# Designing a nanobody against a clostridial 2Fe-2S ferredoxin-type protein

The target was a 2Fe-2S ferredoxin-type domain-containing protein from Clostridia.

Target sequence: MKMSFIPGTDVVVQENQTVLQAALDNGMHIQHTCNGQGSCGTCKVRILGDENQRVSQSEKQLLSEHDIKMGYRLACQVQCNDNMEVHPQH

Starting nanobody, numbered sequentially along the chain: QVQLVETGGGLVQPGGSLKLSCAASGSVSDIDVYGWYRQAPGKQRELVATMLDDYPDYSEDSVKGRFTISRDNAKNTVYLQMNSLKPEDTAVYYCNARSVDEYITEYWGQGTQVTVSS

Predicted starting complex, target first:
Amino acid sequence: MKMSFIPGTDVVVQENQTVLQAALDNGMHIQHTCNGQGSCGTCKVRILGDENQRVSQSEKQLLSEHDIKMGYRLACQVQCNDNMEVHPQH
Amino acid sequence: QVQLVETGGGLVQPGGSLKLSCAASGSVSDIDVYGWYRQAPGKQRELVATMLDDYPDYSEDSVKGRFTISRDNAKNTVYLQMNSLKPEDTAVYYCNARSVDEYITEYWGQGTQVTVSS
Repeated sequence: MKMSFIPGTDVVVQENQTVLQAALDNGMHIQHTCNGQGSCGTCKVRILGDENQRVSQSEKQLLSEHDIKMGYRLACQVQCNDNMEVHPQH
Repeated sequence: QVQLVETGGGLVQPGGSLKLSCAASGSVSDIDVYGWYRQAPGKQRELVATMLDDYPDYSEDSVKGRFTISRDNAKNTVYLQMNSLKPEDTAVYYCNARSVDEYITEYWGQGTQVTVSS
């Protein structure tokens, strides 16, 4: 299965990886102050292709409802899907 | 369960205008966000503009002041008015719809080609 970083490159991923783990394993930068523990919110990215996943409790606490509707997620809380796109935020 | 169909693309000269339409059908009452994306040849797809509920929410910096997202709720149609078009705006334009309930759902249209060339 393939995931795209935008800007960046396509990488081969496994569905048991988080988006954060896949990024780090492929040399892509995402902030992760809490090392993926879901407590800091620094791994915030915008994601396309996260269908059929639930929003985690950490995301509900650290992200606004507006952010979640717009596709913002915590990369440590989202599993990789085929053809997923990970977009930087400003 | 939701289908999105883009229309309104075409060939236009620099400085011209086009209005894209994204017609939504099916279970459309649950959609929270509509978005326009574009992908130019040899480039990755990028966000152009979004509409949260009935309000424009985001516009990419390179299109601010030139592109306007709007909605006709009676027709379940979202529009992208593109003015002052530049060759750099040449791309396939895609409509996207997203809803957040217990599970996330996401839908894409087939895309419509916009070509800006003299």

All structures and outcomes here were computed, and none was measured in an experiment.

## Tyrosine 103 to glutamine

The first mutant changed tyrosine 103 to glutamine in the nanobody's CDR3 loop. The tyrosine lay against the target's Asn52 and Arg54 and hydrogen-bonded to the arginine.

The prediction was essentially unchanged, and the starting design remained the current lead. Glutamine touched only Asn52, suggesting that the ring's hold on Arg54 was dispensable.

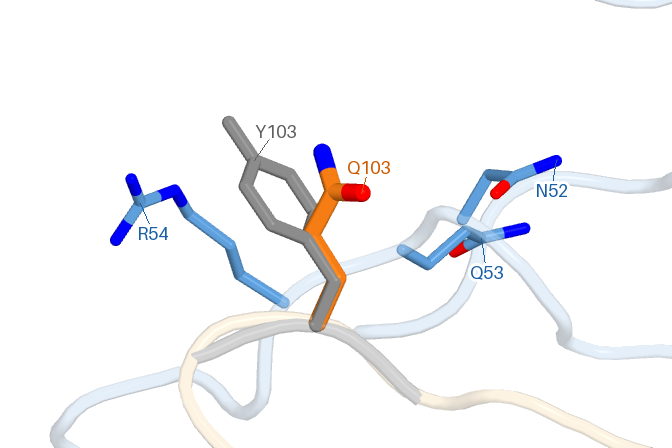
Tyrosine 103 to glutamine near Asn52, Gln53 and Arg54, with the old side chain gray, the new one orange and target residues blue. Only one of the repeated predictions is pictured each time, with dashes for its possible hydrogen bonds; the discussion ignores those that don't recur across predictions.

## Arginine 98 to proline

Also in CDR3, arginine 98 was changed to proline. The arginine formed a salt bridge with the target's Asp50, hydrogen-bonded to the backbone of Ile68 and Lys69, and touched Gly71, despite the like-charged Arg73 nearby.

The calculation strongly disfavored this mutant and could not place it reliably on the target. Proline offers neither a charge nor hydrogen-bond donors, and it may also have distorted the loop.

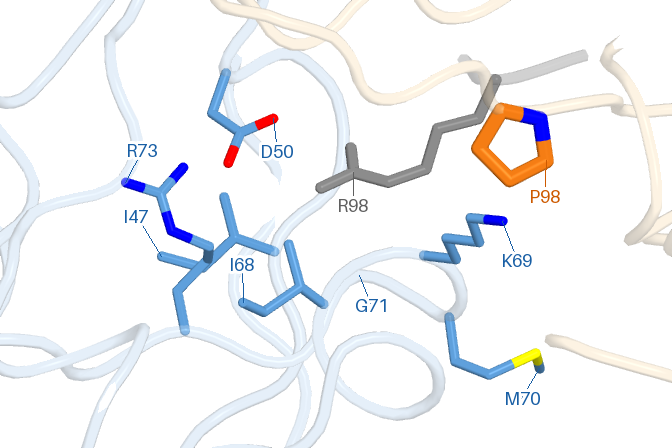
Arginine 98 to proline, with the target's Asp50, Ile68, Lys69 and Arg73.

## Arginine 98 to glutamine, tyrosine 103 to histidine

This mutant combined arginine 98 to glutamine with tyrosine 103 to histidine, altering the partners of the target's Asp50 and Arg54.

It came out far behind in the prediction, with no dependable binding geometry. Since position 103 had already tolerated a change, losing the arginine's reach and charge is the likelier cause, though neither replacement was tested alone.

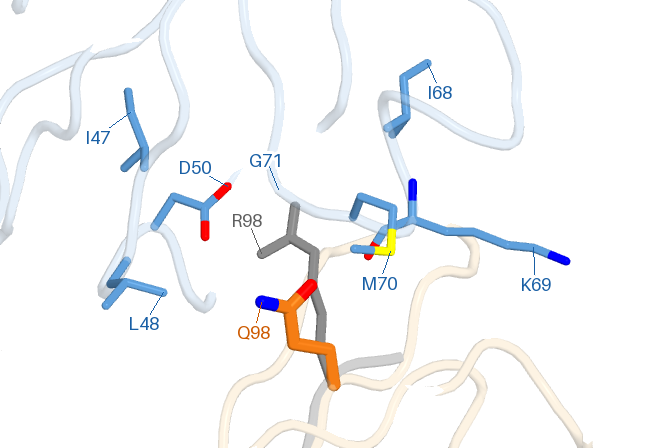
Arginine 98 to glutamine, overlaid on the earlier design's pose beside the target's Asp50, Ile68 and Lys69.

## Threonine 50 to phenylalanine, isoleucine 104 to tryptophan

Threonine 50 to phenylalanine in CDR2 was paired with isoleucine 104 to tryptophan in CDR3. The threonine touched the target's Met70. The isoleucine nestled against Asp50, Glu51 and Val55, while its backbone paired with that of Asn52 and Gln53.

Predicted binding was much weaker, and the position on the target became uncertain. Either large ring could have crowded the interface.

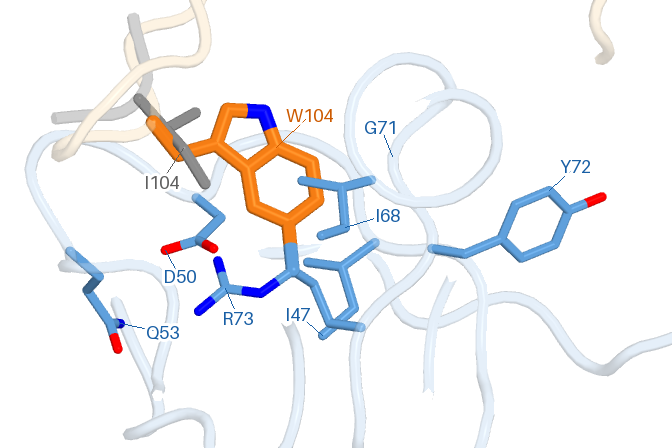
Isoleucine 104 to tryptophan among the target's Asp50, Gln53, Gly71 and Arg73.

## Isoleucine 104 to tyrosine

Next came isoleucine 104 to tyrosine alone, at the site bordered by the target's Asp50, Glu51 and Val55.

The mutant fell behind the current lead in the prediction. Tyrosine kept the backbone pairing and touched Asp50 and Gly71, but left Glu51 and Val55. The nanobody's Arg98 lost its salt bridge and hydrogen bonds, which new bonds from Glu102 and Thr105 apparently did not offset. The ring probably intruded on space the arginine needed.

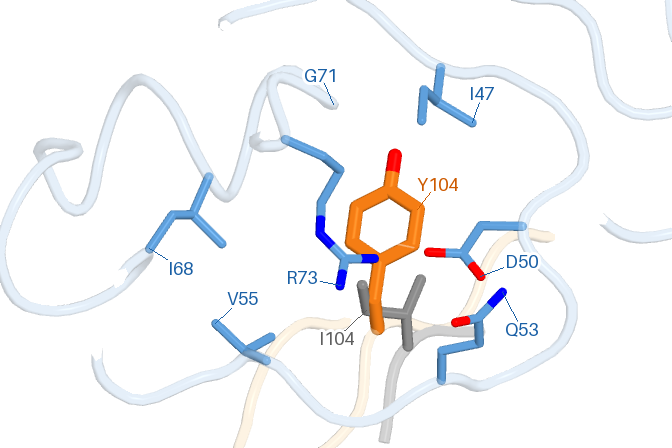
Isoleucine 104 to tyrosine, with the target's Asp50, Val55 and Gly71.

## Arginine 98 to tryptophan, isoleucine 104 to leucine

Arginine 98 to tryptophan and isoleucine 104 to leucine together altered residues that both met the target's Asp50.

The pair was heavily disfavored by the calculation, which found no convincing arrangement. Leucine may have contributed, but every mutant lacking Arg98 had now fared this way, pointing to the arginine as an anchor.

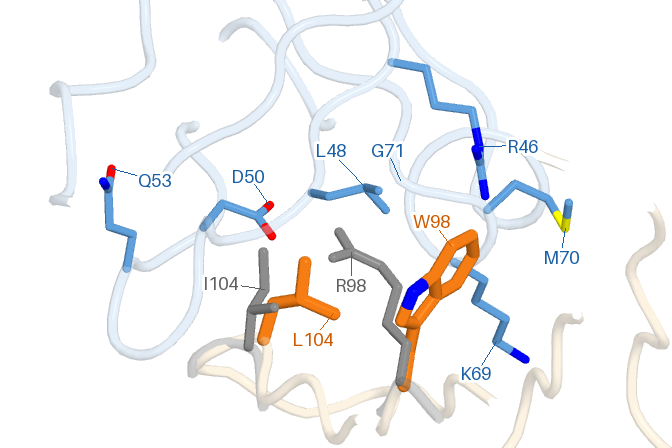
Isoleucine 104 to leucine and arginine 98 to tryptophan, overlaid on the earlier design's pose near the target's Asp50, Gln53 and Lys69.

## Aspartate 57 to glycine

In CDR2, aspartate 57 was changed to glycine. The aspartate rested against His66, in a helix of the target, and hydrogen-bonded to it.

This mutant was predicted to bind more weakly. Glycine made no lasting contact, and the nanobody's Leu52 and Arg98 also lost some of theirs, although Glu102 gained a backbone bond. The aspartate may have helped seat the nanobody against the helix.

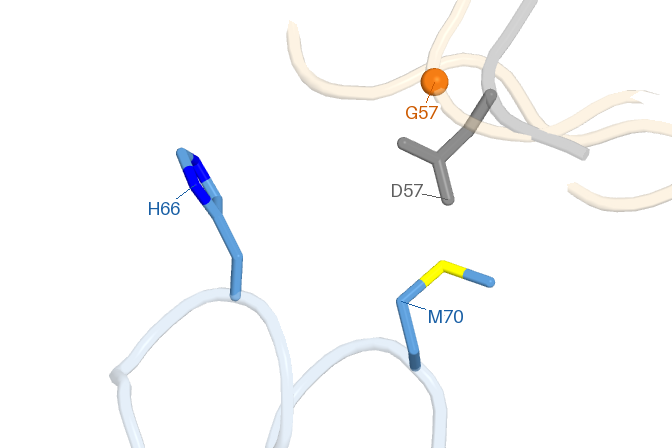
Aspartate 57 to glycine beside the target's His66 and Met70.

## Leucine 52 to phenylalanine

Another CDR2 replacement, leucine 52 to phenylalanine, involved a side chain lying on the target's His66 and Lys69.

The calculation favored it, and it became the current lead. Phenylalanine kept those neighbors and reached Met70 too, while the nanobody's Asp57 gave up its packing against His66. The broader ring likely covered the helix's nonpolar surface more fully.

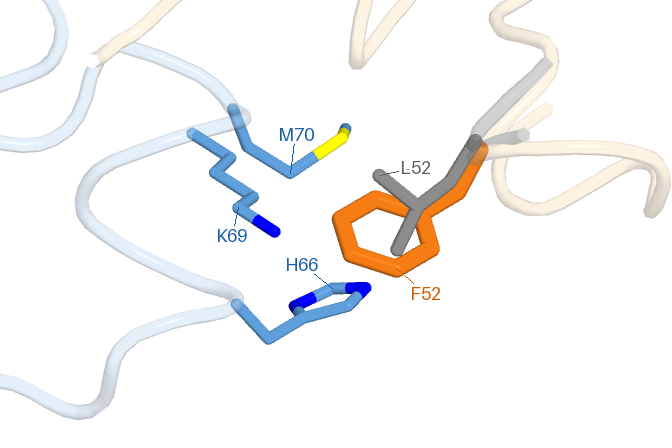
Leucine 52 to phenylalanine, with the target's His66, Lys69 and Met70.

## Tyrosine 58 to glutamate

With Phe52 in place, tyrosine 58 was changed to glutamate. This CDR2 tyrosine touched only His90, at the end of the target chain.

The mutant came out ahead in the prediction and took over as the current lead. Glutamate formed a salt bridge with the target's Arg46, hydrogen-bonded to Tyr72, and lay against Met70 and Tyr72. A carboxylate seems well matched to this spot, where a positive charge and a hydroxyl were both within reach.

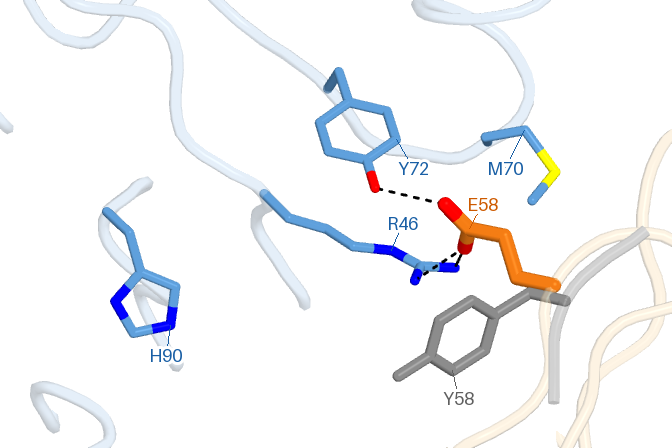
Tyrosine 58 to glutamate among the target's Arg46, Met70, Tyr72 and His90.

## Aspartate 57 to asparagine

The lead, now carrying Phe52 and Glu58, received aspartate 57 to asparagine. Here the aspartate hydrogen-bonded to the target's His66 and touched Met70.

Binding was predicted to weaken. Asparagine held no persistent contact, and the surroundings shifted: the salt bridge to the target's Lys69 passed from the nanobody's Asp32 to Asp54, and Val33 left the target's Met70. Because asparagine is almost the same size as aspartate, the charge probably mattered.

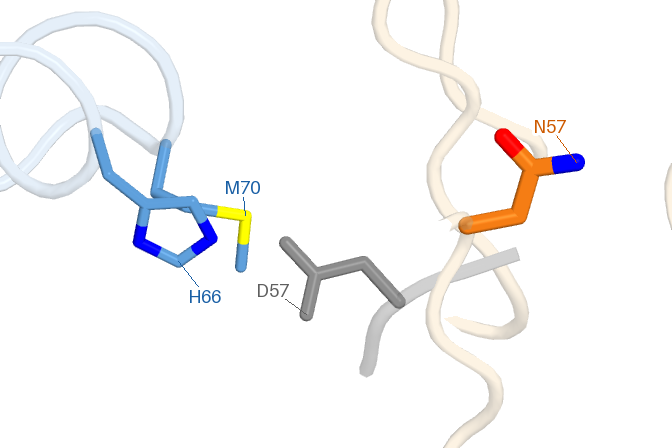
Aspartate 57 to asparagine near the target's His66 and Met70.

## Aspartate 57 to tyrosine

Aspartate 57 to tyrosine put an aromatic ring in place of the same partner of the target's His66 and Met70.

The calculation disfavored the replacement. Tyrosine never settled on the target, and neighboring Glu58 lost its links to the target's Arg46, Met70 and Tyr72. Small, similar and large substitutes had all lost the His66 bond, suggesting a preference for a short acid.

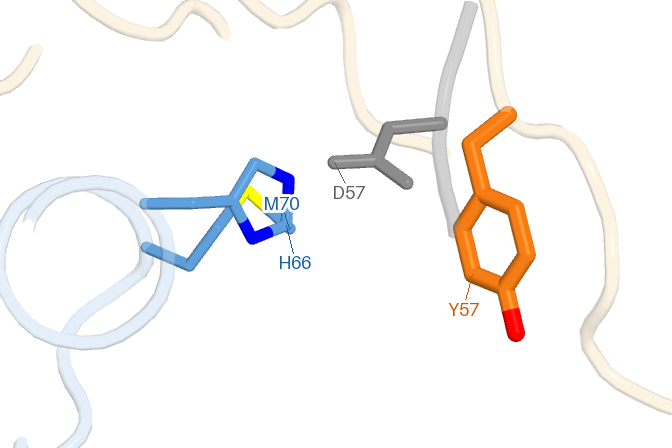
Aspartate 57 to tyrosine, with the target's His66 and Met70.

## Tyrosine 103 to isoleucine, threonine 105 to lysine

In CDR3, tyrosine 103 to isoleucine was combined with threonine 105 to lysine. The tyrosine touched and hydrogen-bonded to the target's Arg54, while the threonine only grazed Glu51.

This mutant was predicted to bind more tightly, and both replacements were carried forward. Isoleucine still leaned on Arg54, and lysine had no stable partner. The nanobody's Tyr37 gained contact with the target's His87, and Ile104 with Gln53. The loop may have settled better, or lysine may have suited the nearby acids, but neither replacement can be credited alone.

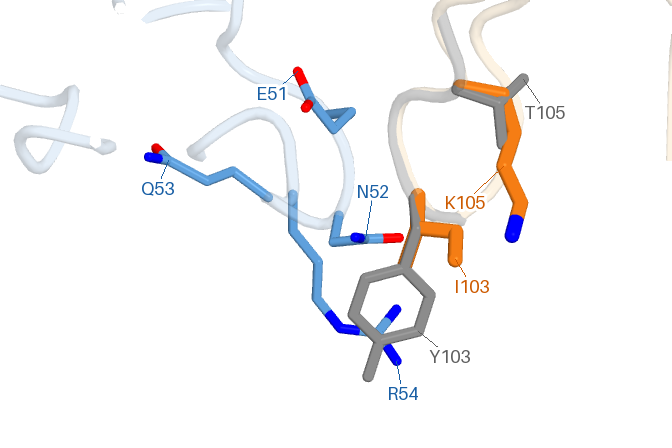
Tyrosine 103 to isoleucine and threonine 105 to lysine along the target's Glu51 to Arg54.

## Glutamate 106 to histidine

Glutamate 106 was changed to histidine. This CDR3 residue touched the target's Leu48 and hydrogen-bonded to the Gly49 backbone, close to the like-charged Asp50 and Glu51.

The mutant finished far behind the current lead in the prediction. Histidine bonded to Asp50 and touched Glu51, but abandoned Leu48 and Gly49. The nanobody's Tyr37 and Val100 also lost contacts. The original interactions were apparently worth more than relief from charge repulsion.

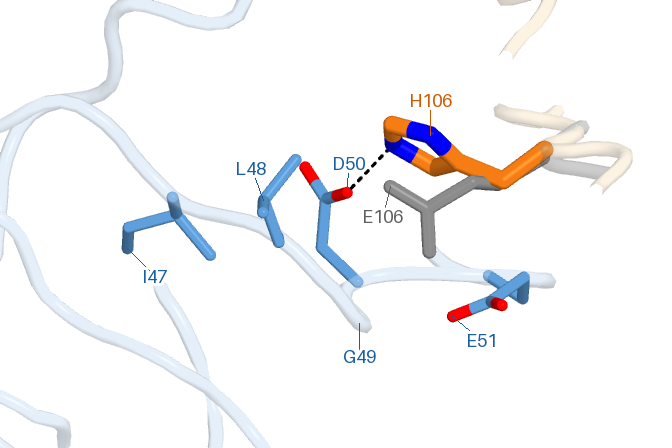
Glutamate 106 to histidine beside the target's Leu48, Gly49, Asp50 and Glu51.

## Phenylalanine 52 to lysine, isoleucine 103 to tyrosine

Phenylalanine 52 to lysine came with isoleucine 103 to tyrosine. The phenylalanine covered the target's His66, Lys69 and Met70, and the isoleucine touched Arg54.

Together they were predicted to bind more weakly. The new lysine lost contact with Lys69, perhaps through repulsion. Tyrosine regained its Arg54 hydrogen bond and touched Asn52, but the recently gained contacts with the target's His87 and Gln53 disappeared. Either replacement could be responsible.

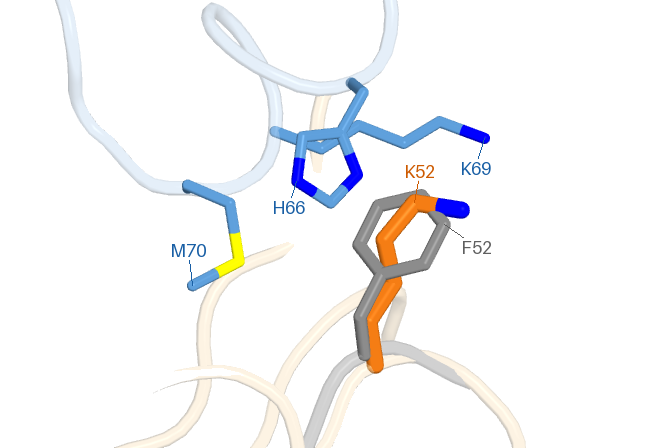
Phenylalanine 52 to lysine, with the target's His66, Lys69 and Met70.

## Glutamate 102 to tyrosine

Glutamate 102 to tyrosine changed a CDR3 residue that held the target's Arg54 through a salt bridge and a backbone hydrogen bond.

The prediction hardly moved, so the current lead stayed. Tyrosine lay against Arg54 and hydrogen-bonded to it, while the nanobody's Ile103 lost touch with it. One way of engaging the arginine seemingly stood in for another.

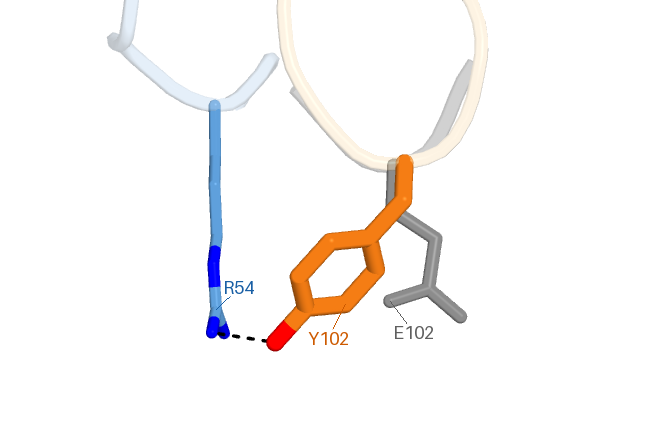
Glutamate 102 to tyrosine beside the target's Arg54.

## Phenylalanine 52 to tyrosine, isoleucine 104 to leucine

This mutant joined phenylalanine 52 to tyrosine with isoleucine 104 to leucine. The phenylalanine sat on the target's helix, and the isoleucine against Asp50, Glu51, Gln53 and Val55.

The combination was disfavored by the calculation. Tyrosine kept the helix contacts, and leucine kept the backbone pairing but lost Glu51. The nanobody's Lys105 gained a bond to the target's Asn52, while Tyr37 left His87. These small shifts do not clearly explain the result.

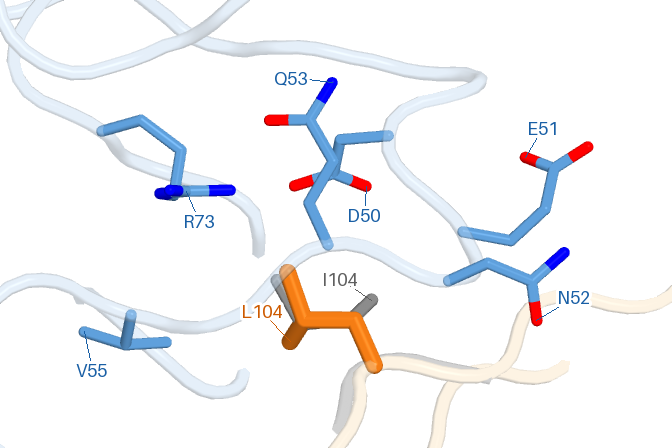
Isoleucine 104 to leucine among the target's Asp50, Glu51, Gln53 and Val55.

## Glutamate 106 to methionine

Glutamate 106 to methionine placed an uncharged side chain where the acid met the target's Leu48 and Gly49.

It came out behind in the prediction. Methionine preserved the Leu48 contact but not the Gly49 hydrogen bond, and the nanobody's Tyr37 again left the target's His87. Histidine had lost that bond too, which suggests it was valuable.

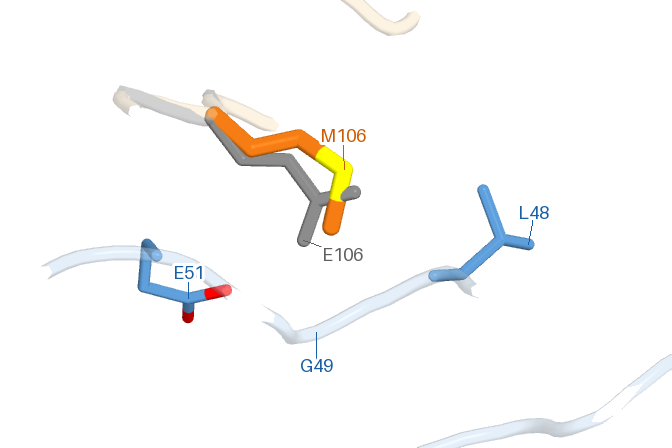
Glutamate 106 to methionine near the target's Leu48, Gly49 and Glu51.

## The final design

The best design carried leucine 52 to phenylalanine, tyrosine 58 to glutamate, tyrosine 103 to isoleucine and threonine 105 to lysine. It came out far ahead of the starting nanobody in the prediction, with a confidently modelled interface.

Final sequence: QVQLVETGGGLVQPGGSLKLSCAASGSVSDIDVYGWYRQAPGKQRELVATMFDDYPDESEDSVKGRFTISRDNAKNTVYLQMNSLKPEDTAVYYCNARSVDEIIKEYWGQGTQVTVSS

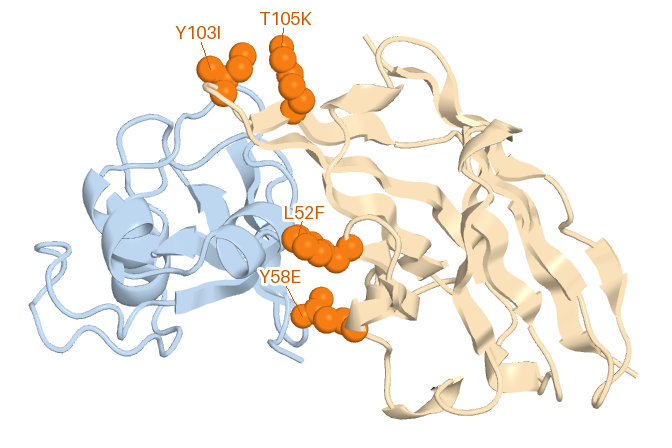
The final complex, with the target pale blue, the nanobody pale orange and the changed side chains as orange spheres.

## What this target wants from a binder

Along the target's loop around Asp50, the predictions favor a binder with arginine at 98, bridging to Asp50 and the Ile68 and Lys69 backbone. They also favor isoleucine at 104, and glutamate at 106 to bond with Gly49 despite the acids nearby.

At the target's helix, they favor phenylalanine at binder position 52 over His66, Lys69 and Met70, with aspartate at 57 for His66. Glutamate at 58 suits the target's Arg46 and Tyr72.

Binder positions 102 and 103, facing Arg54, look more permissive, and Ile103 with Lys105 was favored as a pair. Framework residues Tyr37, Gln44, Arg45 and Trp108 and CDR1's Asp32 and Val33 also met the target but were never varied.

The predictions argue against replacing the binder's Arg98, putting large rings at 104, or removing the acids at 57 and 106.